# A nanobody against gastropod LYR motif-containing protein 2

The starting nanobody lay along a mostly helical surface of its target, LYR motif-containing protein 2 from Gastropoda. All structures and binding outcomes here are computational predictions, not measurements.

Target sequence: MQFILRSEVLKLYRSFLRLSYKVEDKARRKELQYWIRSDFDSNKNHTEEEVIKMAISRGKLSLRELEQTIMIAK

Starting nanobody: QVQLVESGGRLVQTGGSLRLSCAASGDISRISSMGWFRQAPGKEREFVAAIPSRIRFTYYADSVAGRFTISRDNAKNTVALQMNSLKPEDTAIYYCAATVTDSGGNYPRYWGQGTQVTVSS

Modelled complex:
């Protein structure tokens, strides 16, 4: 079960990075990518299954929010 | 159901500053992103700025970047737009808008009534 949760964290991280490339301005894109990396690094050492599940759930909501924030500009 | 109410639009001089506010009420837990759009006479509505509910990230149209700052106060469920270095081309009706978490699209679901900003020379 831990391997499945770690796989979900990696999928989520990649989804955030993919979304960041919709920010056309390079300086703003790099700023966002720095935030994404910093947030995931601060959470990478959690070992408790319930803590990891909550972080994944919050991450999915945050991904949708970021998507909508970027995409309503287009 | 979400209701958005803008305030703060008025007449200001070129180079002046103005702060708009947008209060959200109703089923606000569904809001995922809030932002500002504007519409000048005879023009299409255009994006100004947006801010997600939970992330520290702000997004701006190129025409206002560096001059406008969007912020939110989660305790009051309000979003503000601080507008500095105003120009006559900023003259428009400014609309608050909100997206919802489980919508099928990225288009704002809720809109305020608009507040008029007029920048004179």
């Amino acid at each position: 079960m831990q391997f499945i949760l770690r796989s979900e964290v990696l999928k989520l991280y990649r989804s955030f990075l993919r979304l960041s490339y919709k920010v056309e301005d390079k300086a703003r894109r790099k700023e966002l990518q720095y935030w994404i990396r910093s947030d995931f690094d601060s959470n990478k050492n959690h070992t408790e299954e319930e803590v990891i599940k909550m972080a994944i759930s919050r991450g999915k909501l945050s991904l949708r929010e970021l998507e909508q924030t970027i995409m309503i500009a287009k | 159901q979400v209701q958005l109410v803008e305030s703060g639009g008025r007449l200001v001089q070129t180079g002046g500053s103005l702060r708009l506010s947008c209060a959200a009420s109703g089923d606000i837990s569904r809001i995922s992103s809030m932002g500002w759009f504007r519409q000048a006479p005879g023009k299409e509505r255009e994006f100004v700025a947006a801010i997600p509910s939970r992330i520290r990230f702000t997004y701006y149209a190129d025409s206002v970047a560096g001059r406008f700052t969007i912020s939110r106060d989660n305790a009051k469920n309000t979003v503000a737009l601080q507008m500095n270095s105003l120009k006559p081309e900023d003259t428009a009706i400014y609309y608050c808008a909100a997206t919802v978490t489980d919508s099928g699209g990225n288009y704002p679901r809720y809109w305020g009534q608009g507040t008029q900003v007029t920048v004179s020379s």

Residues are numbered sequentially along each chain, not by an antibody scheme. The binder's CDR2 covered a hydrophobic patch including target V23, L32, W35, L66 and I70, and its R54 formed a salt bridge with target E65. CDR1 and CDR3 hydrogen-bonded to target R64, Q68 and T69, while framework F37 and F47 rested against target I72. Each candidate carried several binder mutations and was compared with its parent, the best design up to that point.

## The CDR loops on the helical face

When S32N, A50S, F57W and S103P were introduced, the predicted complex was tighter. W57 kept the phenylalanine's contacts with target L32, L66 and I70, and its larger ring also reached V23 and E31. S50 added a hydrogen bond to the backbone of target T69, and N32 preserved one to target Q68. P103 gave up the serine's bonds to target R64 and Q68. The gains apparently outweighed that loss, and this candidate became the parent.

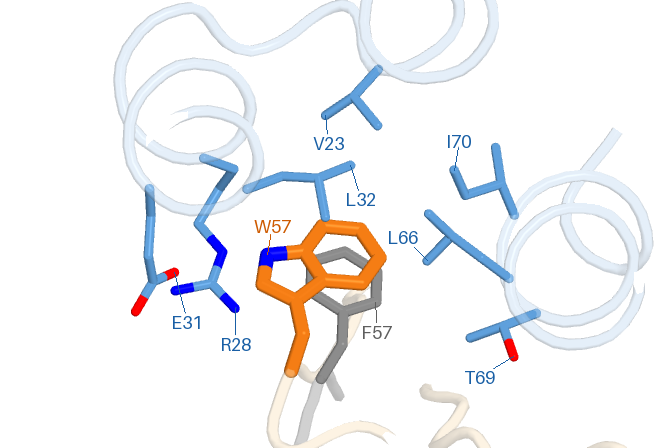
F57W beside target V23, E31, L32, L66 and I70, with the old side chain gray, the new one orange and target residues blue. Here and below, any dashes link polar atoms that lie close in one sampled model; only those that persist from model to model count as bonds in the text.

## Around target E65 and T69

With S33D, I51L and V100A on the binder, predicted binding fell far below the parent's. No reliable pose emerged, leaving only the parent's contacts to reason from. S33 had hydrogen-bonded to target T69, and aspartate may have been unwelcome there, near target E65. V100 had bonded through its backbone, which alanine retains.

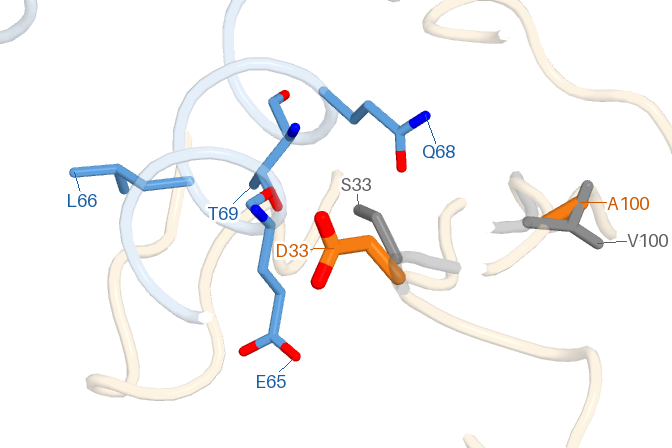
S33D and V100A laid onto the parent's pose, near target E65, Q68 and T69.

The set S50D, I51V and R54Y badly underperformed the parent in prediction. The binder could not be placed with confidence. Tyrosine could not reproduce R54's salt bridge to target E65, and D50 probably put a charge against hydrophobic target I72.

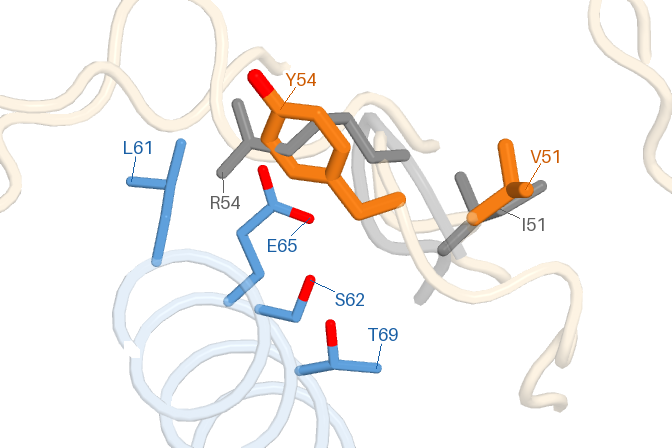
R54Y and I51V with target L61, S62, E65 and T69.

Introducing S33N, S50H and S53G made the modelled complex much weaker, with no dependable pose. Both S33 and S50 had hydrogen-bonded to target T69. Their replacements were polar too, but perhaps too large for the space.

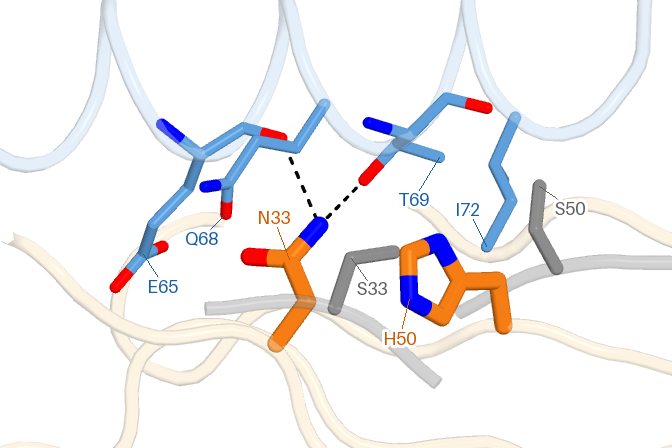
S33N and S50H with target Q68, T69 and I72.

S33K, R54S and Y59M sent predicted binding sharply down. The pose was again uncertain. The set put a long, charged chain beside target T69, removed the salt-bridging arginine, and took away the ring that had rested on target V23, I70 and A73.

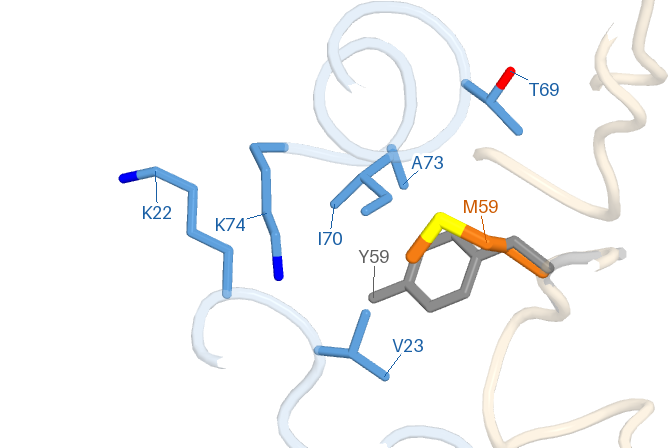
Y59M laid onto the parent's pose, near target V23, I70 and A73.

The combination S33Y, S50G, Y59G and D102H was computed to perform far worse than the parent, and found no settled position. The glycines stripped away the binder's hydroxyl at 50 and ring at 59, while Y33 may have crowded target Q68 and T69. D102 had only grazed target R64.

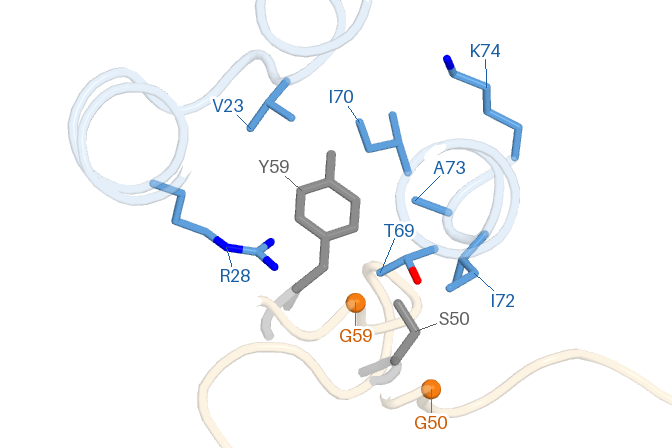
Y59G and S50G with target V23, T69, I70 and I72.

When N32D, S53D and Y59R were introduced, the predicted complex was much weaker and its geometry unreliable. N32 and S53 had both contacted target E65, so aspartates there plausibly met repulsion. R59 brought charge to a largely nonpolar site.

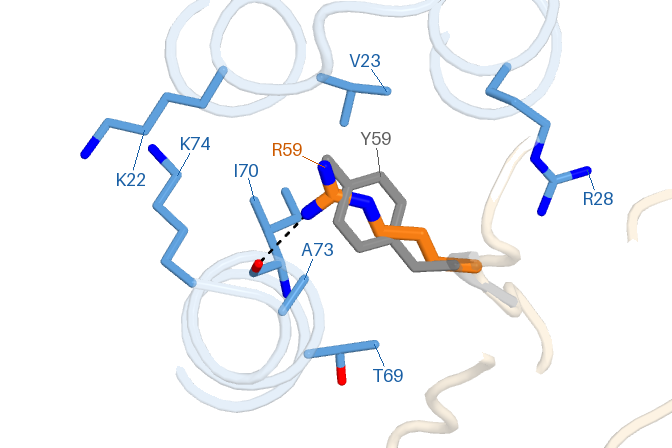
Y59R with target V23, R28, I70 and A73.

With N32D, S33I, S50Q and D102P, predicted binding dropped steeply, and no convincing pose appeared. Larger side chains had again replaced both serines beside target T69. Crowding was a reasonable suspect, although the added charge at binder position 32 or the proline in CDR3 could also have mattered.

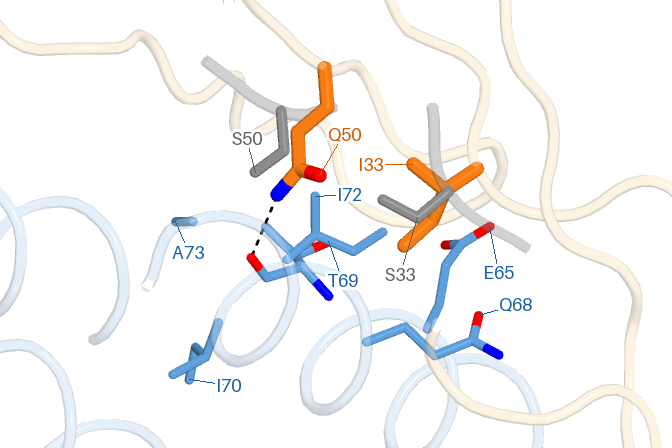
S33I and S50Q with target Q68, T69 and I72.

## The patch around target L32 and L66

The set P52L, W57F and N106D fell far short of the parent in prediction, without a trustworthy pose. Leucine may have been too bulky where P52 met target E65 and T69. F57 restored the smaller starting ring, and D106 altered a residue that had contacted target R64 and M71.

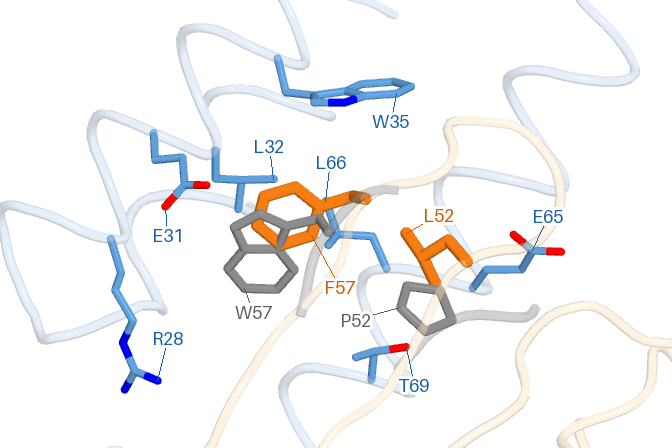
W57F and P52L with target E31, L32, E65, L66 and T69.

Introducing P52A, I55L and Y59F tightened the modelled complex. A52 kept the proline's contacts, and L55 stayed on target W35 and S62 while trading L66 for E65. Lacking the hydroxyl, F59 left target A73 and met L66 and T69, keeping V23 and I70. W57 shifted from target V23 and I70 toward R28, and binder D102 gained a backbone hydrogen bond to target R64. The rings seemed to share the patch more effectively, although no single mutation could be credited. This candidate became the parent.

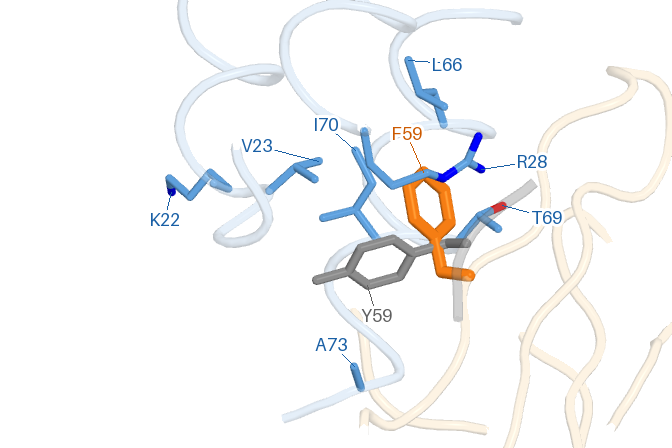
Y59F with target V23, L66, T69, I70 and A73.

W57M, D102E and G105L lowered predicted binding greatly. Methionine kept target L32 and L66 but lost R28, E31 and W35, and binder L55 lost its hold on target E65. Both CDR3 replacements preserved their backbone hydrogen bonds, making the loss of the broad indole ring the likeliest cause.

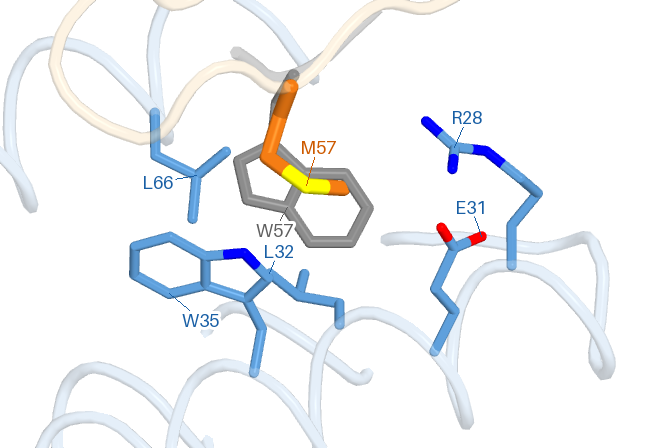
W57M with target R28, E31, L32, W35 and L66.

The set S33A, L55I and F59Y was predicted to underperform the parent by a wide margin. A33 still touched target T69, but had no hydroxyl to offer. I55 lost contact with target S62 and E65, Y59 withdrew from target L66, T69 and I70, and W57 left target W35. Restoring these two starting CDR2 residues appeared to loosen the packing.

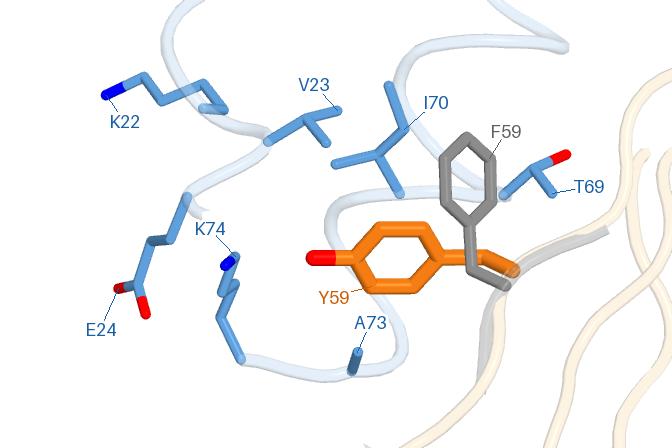
F59Y with target V23, T69, I70 and A73.

## The flank at target I72

When S33D, I51E and P108D were introduced, the predicted complex was far weaker, with no credible pose. All the replacements were acidic. D33 sat beside target T69, and D108 replaced a proline that had rested on target I72, so the cost of burying charge was a plausible explanation.

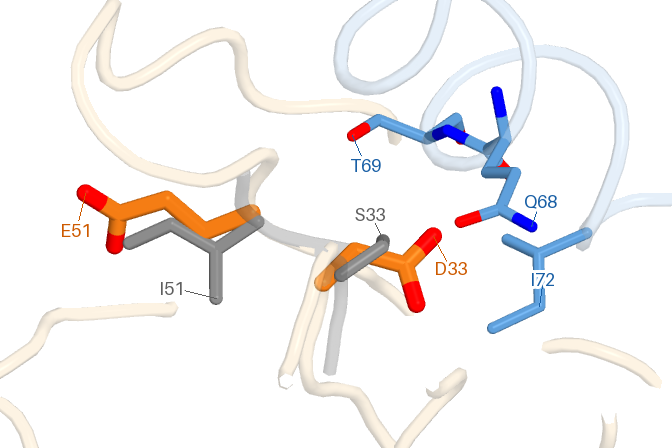
S33D and I51E laid onto the parent's pose, near target Q68, T69 and I72.

## The CDR2 side chains and the loop margins

With A52S, W57F and F59Y, predicted binding went down. S52 kept the alanine's contacts. F57 moved toward target T69 and I70, abandoning R28, E31 and W35. Y59 left target L66 and T69, and its new hydrogen bond to target K74 apparently did not compensate.

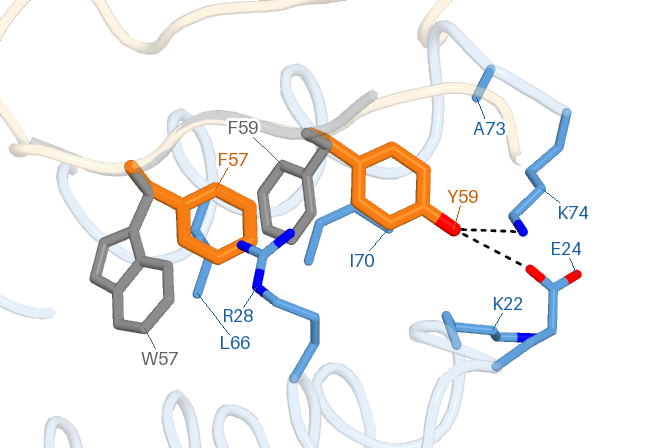
W57F and F59Y with target R28, L66, I70, A73 and K74.

The combination L55F, F59W, G104A and G105V underperformed the parent in prediction. F55 reached target F16 and I36, and both CDR3 replacements made backbone hydrogen bonds to target R64. However, W59 kept only target V23 while gaining R28. Its departure from target L66, T69 and I70 may have outweighed any gains elsewhere.

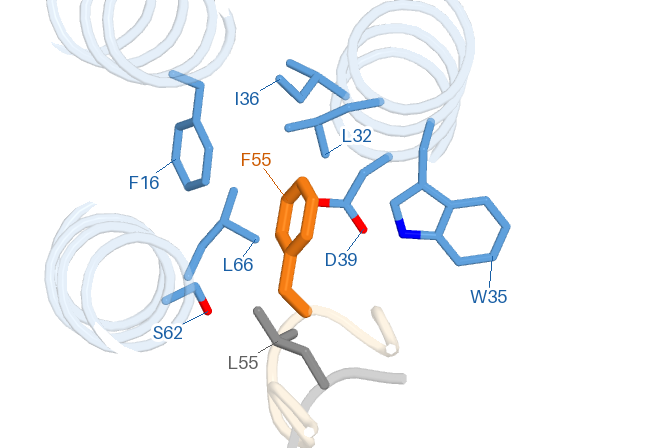
L55F with target F16, W35, I36 and L66.

Introducing S50L, L55G and F59L left the modelled complex much weaker and its pose unresolved. L50 could not supply the hydroxyl bond to target T69, G55 had no side chain to lay against target W35, and L59 offered less surface than the ring it replaced.

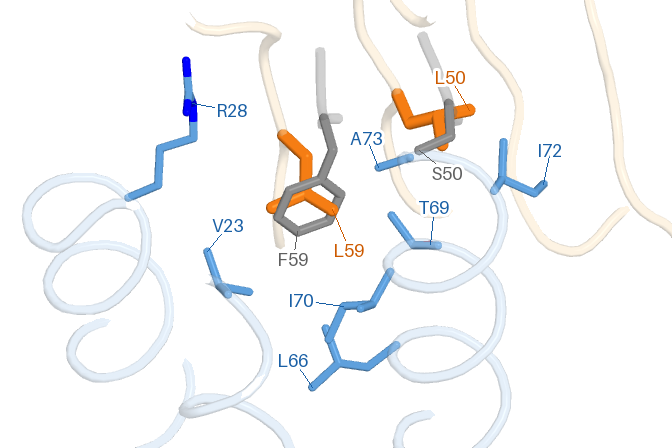
F59L and S50L with target V23, L66, T69, I70 and I72.

S53A, T101E and Y107K raised predicted binding above the parent's. A53 only brushed target E65, as the serine had. E101 came marginally into reach of target Q68, and position 107 made no lasting contact before or after. The contacts did not explain the gain, but the mutations were kept.

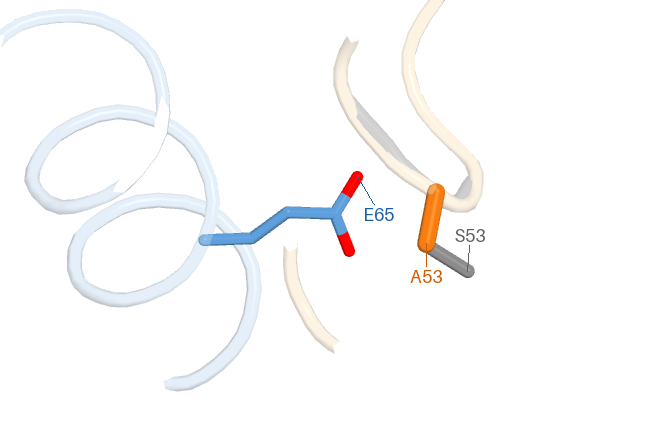
S53A beside target E65.

## The assembled interface

That last candidate was the best overall, with a confidently modelled interface and far better predicted binding than the start. It carried S32N, A50S, P52A, S53A, I55L, F57W, Y59F, T101E, S103P and Y107K.

Final nanobody: QVQLVESGGRLVQTGGSLRLSCAASGDISRINSMGWFRQAPGKEREFVASIAARLRWTFYADSVAGRFTISRDNAKNTVALQMNSLKPEDTAIYYCAATVEDPGGNKPRYWGQGTQVTVSS

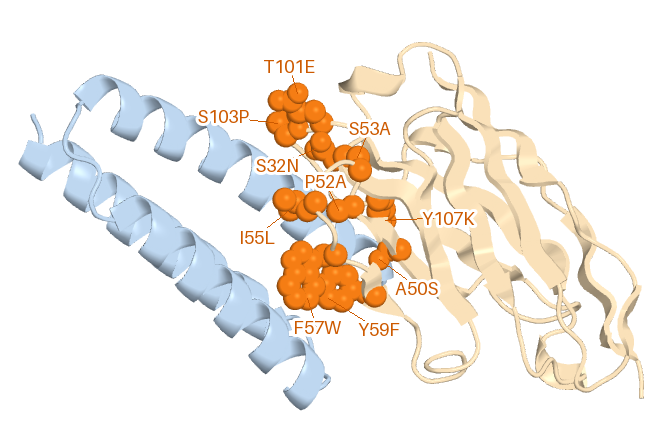
The whole final complex, with the target pale blue, the binder pale orange and side chains differing from the start as orange spheres.

Because mutations always came in groups, the preferences at individual positions remain inferences. The predictions favored a hydrophobic CDR2 face: a broad tryptophan at 57 across target R28, E31, L32, W35 and L66, leucine at 55 against W35, and phenylalanine at 59 on V23, L66, T69 and I70. Beside target T69, they favored small binder residues, with serine at 33 and 50 and alanine at 52.

The best design also kept R54 paired with target E65, and F37, F47 and P108 against target I72. Its N32 and CDR3 hydrogen-bonded to target Q68, with CDR3 also holding R64, largely through backbone atoms. The predictions argued against bulk or charge at binder positions 33 and 50, acidic groups near target E65 or I72, a smaller side chain at 57, and any replacement at 59 that pulled away from target L66 and T69.